A tyrosine on one of the target's helices lay against both a phenylalanine and a leucine of the starting binder, in a site that mixed aromatic and charged side chains. The target was an HTH araC/xylS-type domain-containing protein from Pedobacter, and the design was a 73-residue minibinder.

Target sequence: MQSLFLILNRNRPDGAAKYDRTRSSRFSELVHFIHEHIYEHEKIQSAALAERFGFSVNYLGAFFKRETGQTLRNYIQAYKIELIRNRLSYSTLPIKVISTELGFTDLSHFNKYVRRLTGKSPGKYRSALRSS

Starting design: QNEEILEKAKQMLEELREKSPALGRIAVYLIEYESEKHDPDSEEFAEIAMQHVEFLFRLFLEQNDDDDDDDDQ

A model of the two together, with the target as the first chain:
Amino acid sequence: MQSLFLILNRNRPDGAAKYDRTRSSRFSELVHFIHEHIYEHEKIQSAALAERFGFSVNYLGAFFKRETGQTLRNYIQAYKIELIRNRLSYSTLPIKVISTELGFTDLSHFNKYVRRLTGKSPGKYRSALRSS
Amino acid sequence: QNEEILEKAKQMLEELREKSPALGRIAVYLIEYESEKHDPDSEEFAEIAMQHVEFLFRLFLEQNDDDDDDDDQ
């Protein structure tokens, strides 16, 4: 654990770690909430996030991009596909079961979503991940 | 086992911080949050920390690959 503790201590921005613990905590809570509710679409809409965390919608977008270098939309999309990748790589469950566990109620929508983001159906994507 | 996972995560996090300080900062925030909920000596924490670093490193790489595929290797 010492190595990771050293990483955490060295990774604090100059001055920011000393002065704005409340803003860092709110940012961490925002990111964690996105990760926790990633497939609960209504909860991670910009308006819902802004209301929950006390931002205007315009400020939320600017804040997120300033803190991360990524738009909120791009970050959410990237994390959604990362979860799909992990479940397809490390689970033997049928595609339908995985789609339901990720909050999709319509397998056809899940198939289209994965194809749009990866270029492959979920089954083909799983095969490609396991072949690598 | 846990030492190998954490050492790899440390190396990737340091590289990510150099290449994308913003994504490195996200990785640190996520890992700090998880350290409050897990035993820092557990295999579960080591795997979660590694998963966060891998996600953000992949996000960095895929973003740059899309921009630079026209140029070369």

Every structure and effect on binding came from computation, not experiment. Below, substituted residues belong to the binder, and their contact partners to the target.

The first variant changed L to H at position 6, R to I at 17 and E to N at 32. The old residues lay against M1 and L4, near the like-charged R10, and against L8, respectively. The predicted classification was affinity-neutral. H6 kept L4, I17 met N11 and N32 kept L8, so relieving the charge repulsion brought no evident net gain.

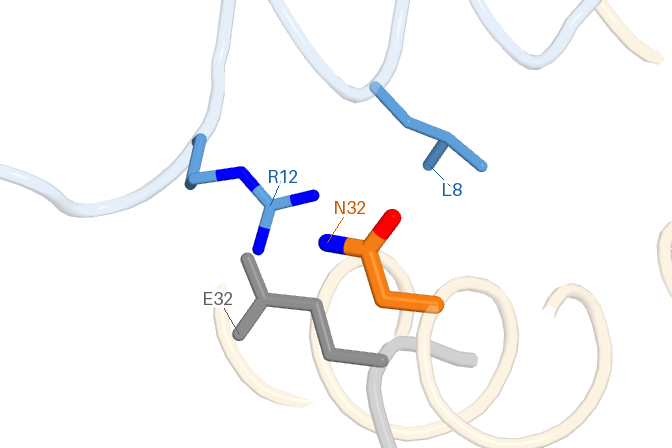
E to N at position 32 near target L8 and R12, with the old side chain gray, the new one orange and target residues blue. In every panel, a dashed line is a polar contact in that particular model; only those that persist from model to model count as bonds in the text.

Next came I to M at position 26, which had touched F27 and T68, and F to L at 55, which had nestled among H35, Y75, A78, Y79 and E82. Predicted binding worsened sharply. No reliable pose emerged, and either substitution could have disturbed the packing.

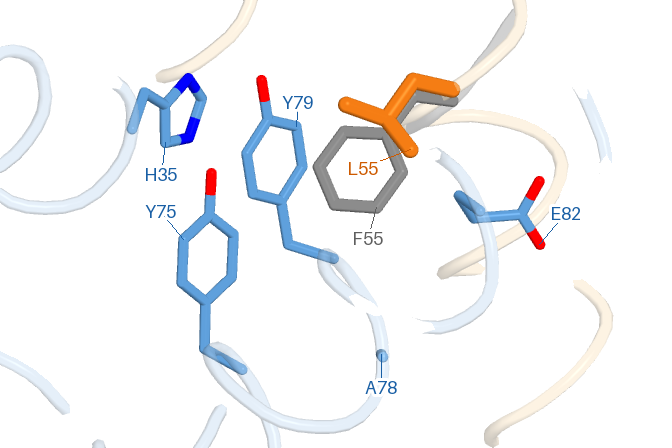
F to L at position 55, with target H35, Y75, A78, Y79 and E82.

Another variant combined L to T at position 23, V to Q at 28 and P to F at 40. The originals grazed T68, touched N11 and touched M1, respectively. It was modelled as a weaker binder than the running best. Its placement was uncertain, leaving no contacts to explain the loss.

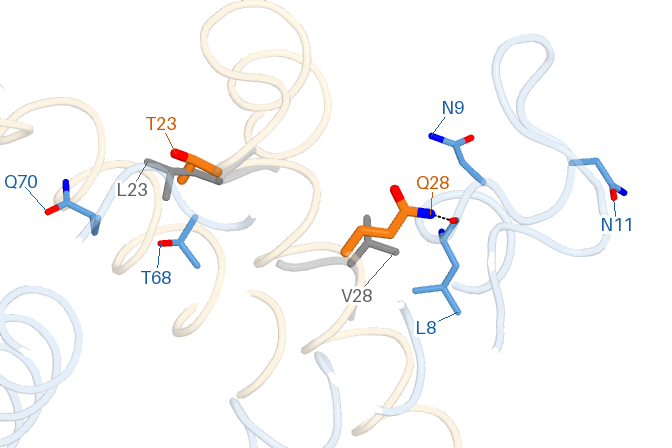
V to Q at position 28 and L to T at 23, with target L8, N9, N11, T68 and Q70.

L to K at position 13 was paired with R to Q at 17, replacing a leucine that brushed I7 and the arginine near R10. Against the running best, this likely tied on predicted binding. The pose shifted and neither new residue held a steady contact, suggesting that both positions were peripheral.

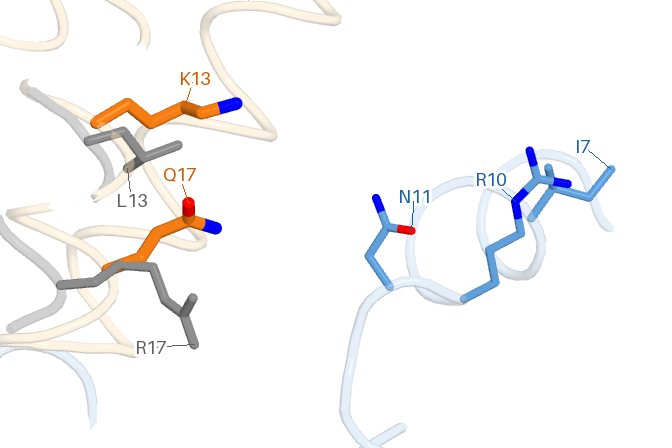
R to Q at position 17 and L to K at 13, with target I7, R10 and N11.

A to M at position 22 and L to Q at 59 replaced residues resting on T68 and on Q70 and Y75, respectively. Introduced into the binder, they severely compromised predicted affinity. The model found no dependable pose. A polar amide may have suited the face of Y75 poorly, though the methionine could also have been responsible.

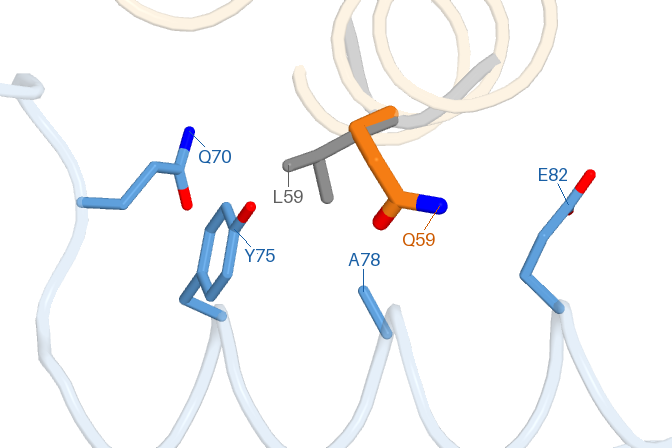
L to Q at position 59, laid onto the earlier pose, with target Q70, Y75, A78 and E82.

A variant with L to G at position 30 and F to A at 55 was built from the running best, where L30 touched V31 and H35 and F55 sat beside the tyrosines. It was predicted to be much the weaker binder, with no trustworthy pose. Both substitutions removed nonpolar bulk, and glycine may also have loosened the second helix.

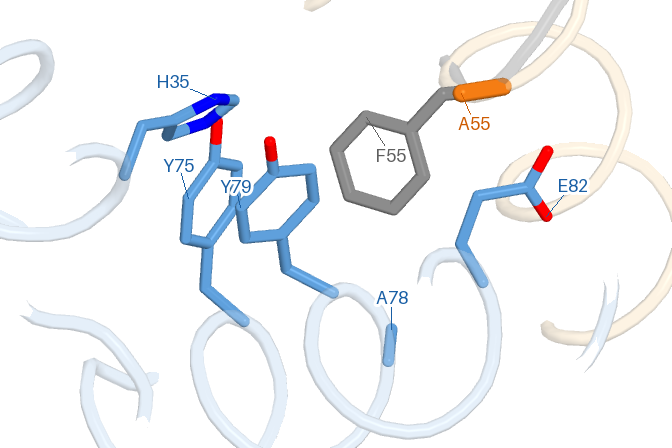
F to A at position 55, laid onto the earlier pose, with target H35, Y75, A78, Y79 and E82.

L to V at position 30, again replacing the contact with V31 and H35, accompanied Q to F at 51, which had no steady partner. The predicted classification was strongly affinity-enhancing, and this became the running best. V30 kept H35, while F51 spread across Y79, E82, L83 and N86. Binder H52 gained a hydrogen bond to Y79 and binder E32 a salt bridge to R12, although binder F55 lost H35. The ring's cover of unused surface was the likeliest cause, but it was not tested alone.

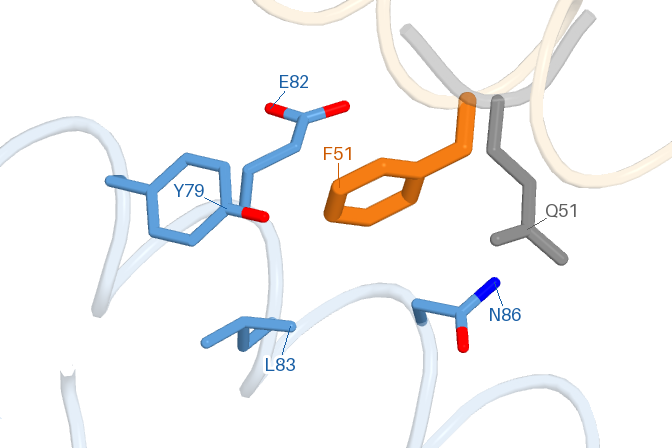
Q to F at position 51, with target Y79, E82, L83 and N86.

I to T at position 26 came with Y to I at 29. I26 had touched F27 and T68, while Y29 lay on S24 and S28 and hydrogen-bonded to S24. Predicted binding improved, and both substitutions were carried forward. T26 met Y75, and I29 contacted F27, S28 and H32, with a backbone hydrogen bond to H32. Binder L56 also reached Y75, and binder R25 bonded to the E67 backbone. The smaller side chains may have let the helix settle closer.

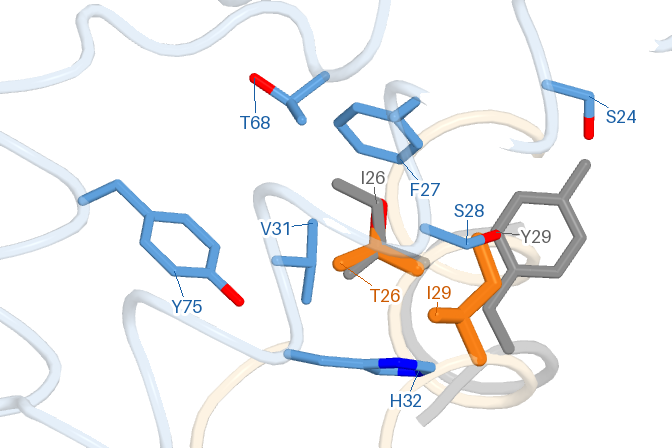
Y to I at position 29 and I to T at 26, with target residues including F27, S28, H32 and Y75.

K to E at position 10 and V to E at 28 replaced residues touching I7 and L8, respectively. This variant of the running best was computed to bind about equally well and was not kept. E10 formed a salt bridge with R10, while E28 only skimmed I7 and L8. The new charge pair may have been offset by poorer nonpolar contact.

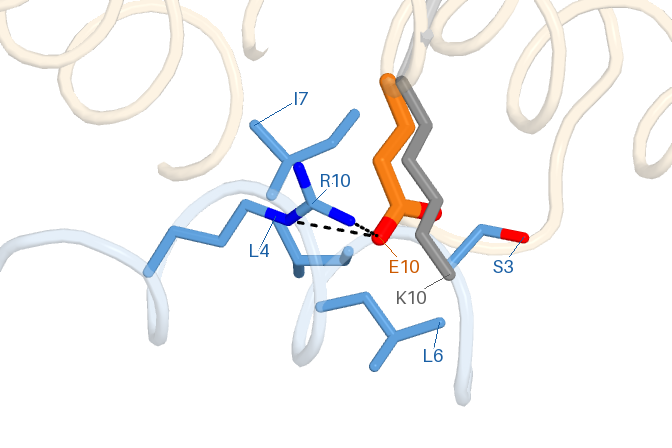
K to E at position 10, with target S3, L4, L6, I7 and R10.

D to E at position 41, a loop residue hydrogen-bonded to Q2, was joined by L to M at 56, which lay on Y75. The prediction was a likely tie with the running best. The pose moved and E41 had no lasting partner, but M56 stayed on Y75, apparently an adequate nonpolar replacement.

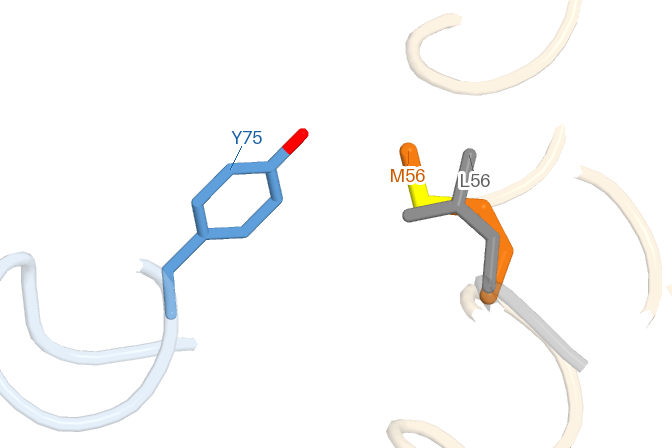
L to M at position 56, with target Y75.

The next variant carried R to E at position 17, V to F at 28 and Y to D at 33. R17 had touched N11, V28 had touched L8, and Y33 had rested on H32 and hydrogen-bonded to E36. Together they compromised predicted affinity. E17 lost contact, F28 met L8 and N9, and D33 merely grazed S28 and H32. Binder T26 left Y75 and binder I29 stopped packing on H32. Exchanging a ring for a short acid near the acidic E36 plausibly contributed.

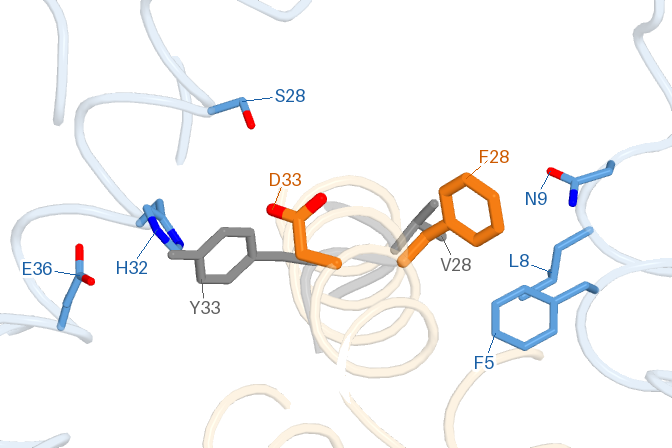
V to F at position 28 and Y to D at 33, with target residues including L8, N9, H32 and E36.

P to D at position 40, by then without a steady partner, and F to E at 55, in the patch around Y75 and Y79, were built into the running best. The result was a far weaker predicted binder that could not be placed reliably. A carboxylate among nonpolar groups and next to E82 was the probable liability.

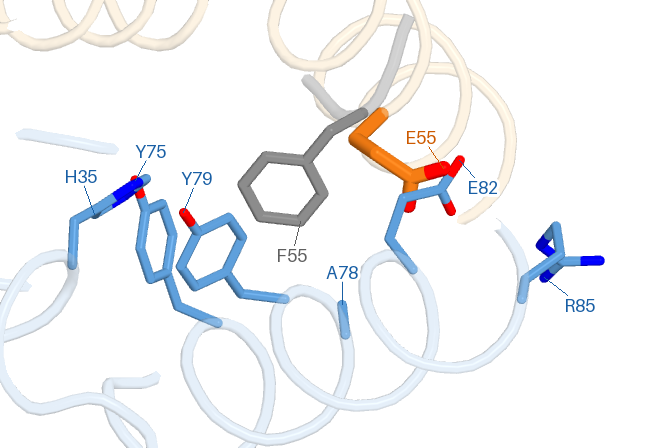
F to E at position 55, laid onto the earlier pose, with target residues including Y75, Y79 and E82.

E to Y at position 32, F to I at 55 and R to T at 58 followed. E32 had brushed L8 and R12, F55 had filled the tyrosine patch, and R58 had formed a salt bridge with E82 while sitting near the like-charged R85. The predicted classification was strongly affinity-reducing, and the pose was unresolved. Removing both the ring and the salt bridge from around E82 may have cost too much.

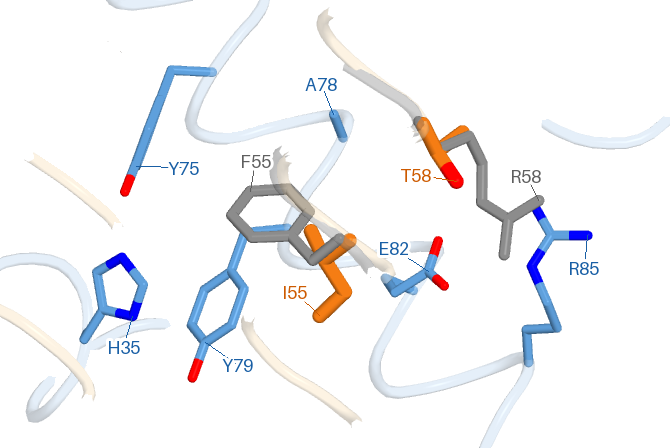
F to I at position 55 and R to T at 58, laid onto the earlier pose, with target residues including Y79, E82 and R85.

F to I at position 55 was also paired with P to F at 40, replacing the same ring and the unengaged proline. Predicted binding held, and the running best stayed. F40 found no partner. In a shifted pose, I55 kept A78, Y79 and E82, while binder F51 lost L83 and N86 and binder L56 gained Y79. Isoleucine could thus serve here, suggesting that the preceding loss involved the substitution at 32 or 58.

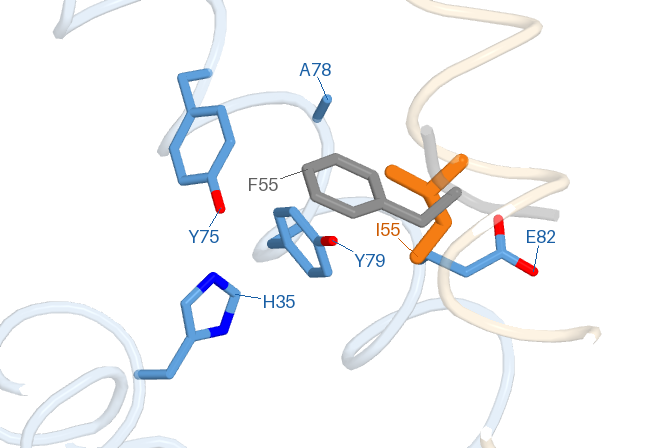
F to I at position 55, with target H35, Y75, A78, Y79 and E82.

K to E at position 10, A to K at 22 and I to L at 31 replaced residues that touched I7, T68, and L4 and L8, respectively. This variant was modelled as a stronger binder and became the running best. E10 touched S3 and L31 only brushed L4, whereas K22 lay along E67 and T68 and hydrogen-bonded to the R66 backbone. Lysine's reach and positive charge may have suited this helix end, though its contribution was not isolated.

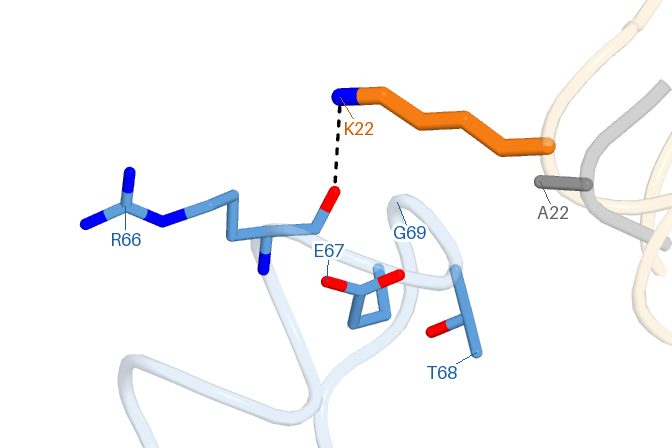
A to K at position 22, with target R66, E67, T68 and G69.

L to H at position 56, on Y75, came with D to G at 69, in the unengaged tail. Against the running best, the pair likely tied on predicted binding and was not adopted. G69 stayed free, and H56 both packed against and hydrogen-bonded to Y75, perhaps trading nonpolar contact for a polar bond of similar worth.

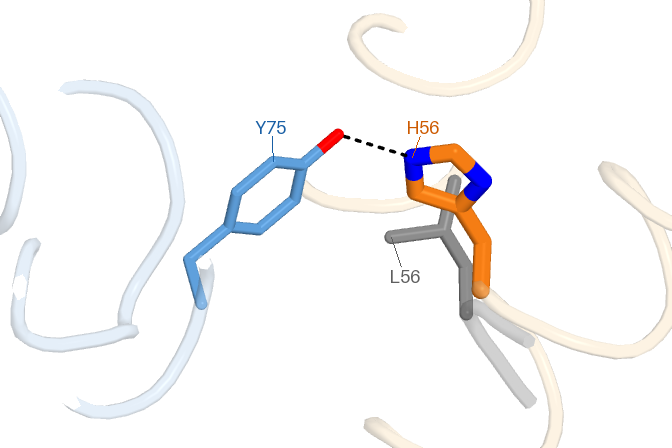
L to H at position 56, with target Y75.

L to A at position 23, L to M at 31 and F to Y at 51 were tried together. L23 had grazed T68 and Q70, L31 had grazed L4, and F51 had covered Y79, E82, L83 and N86. Predicted affinity was compromised. A23 lost contact, M31 skimmed L8, and Y51 kept only L83 and N86. Binder L56 left Y75, and binder I29 lost its backbone bond to H32. The added hydroxyl may have displaced the ring, but the other substitutions could have shared the blame.

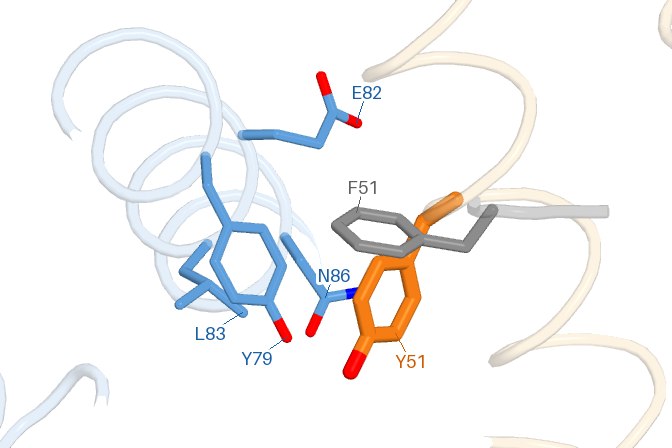
F to Y at position 51, with target Y79, E82, L83 and N86.

The overall best carried E10, K22, T26, I29, V30, L31 and F51 as its substitutions. It had a confidently modelled interface and was predicted to bind far better than the start.

Final design: QNEEILEKAEQMLEELREKSPKLGRTAVIVLEYESEKHDPDSEEFAEIAMFHVEFLFRLFLEQNDDDDDDDDQ

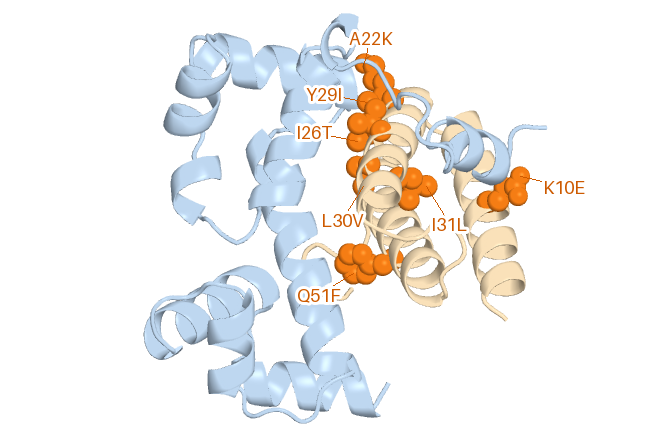
The final complex, with the target pale blue, the binder pale orange and side chains that differ from the start as orange spheres.

The predictions favored nonpolar cover of the target surface from Y75 to N86, supplied by the binder's third helix: phenylalanine at 51, phenylalanine at 55 (isoleucine was tolerated in one variant) and leucine at 59. Binder H52 and R58 flanked these with bonds to Y79 and E82, while position 56 accepted leucine, methionine or histidine. On the second helix, they favored compact, branched side chains at 26, 29 and 30, tyrosine at 33 against H32 and E36, and lysine at 22 near E67. Changes confined to the first helix or involving its charges offered no clear gain of their own. The changes to avoid, all seen only in combination, were alanine, leucine or glutamate at 55, glycine at 30, aspartate at 33, tyrosine at 51, glutamine at 59 and loss of the arginine at 58.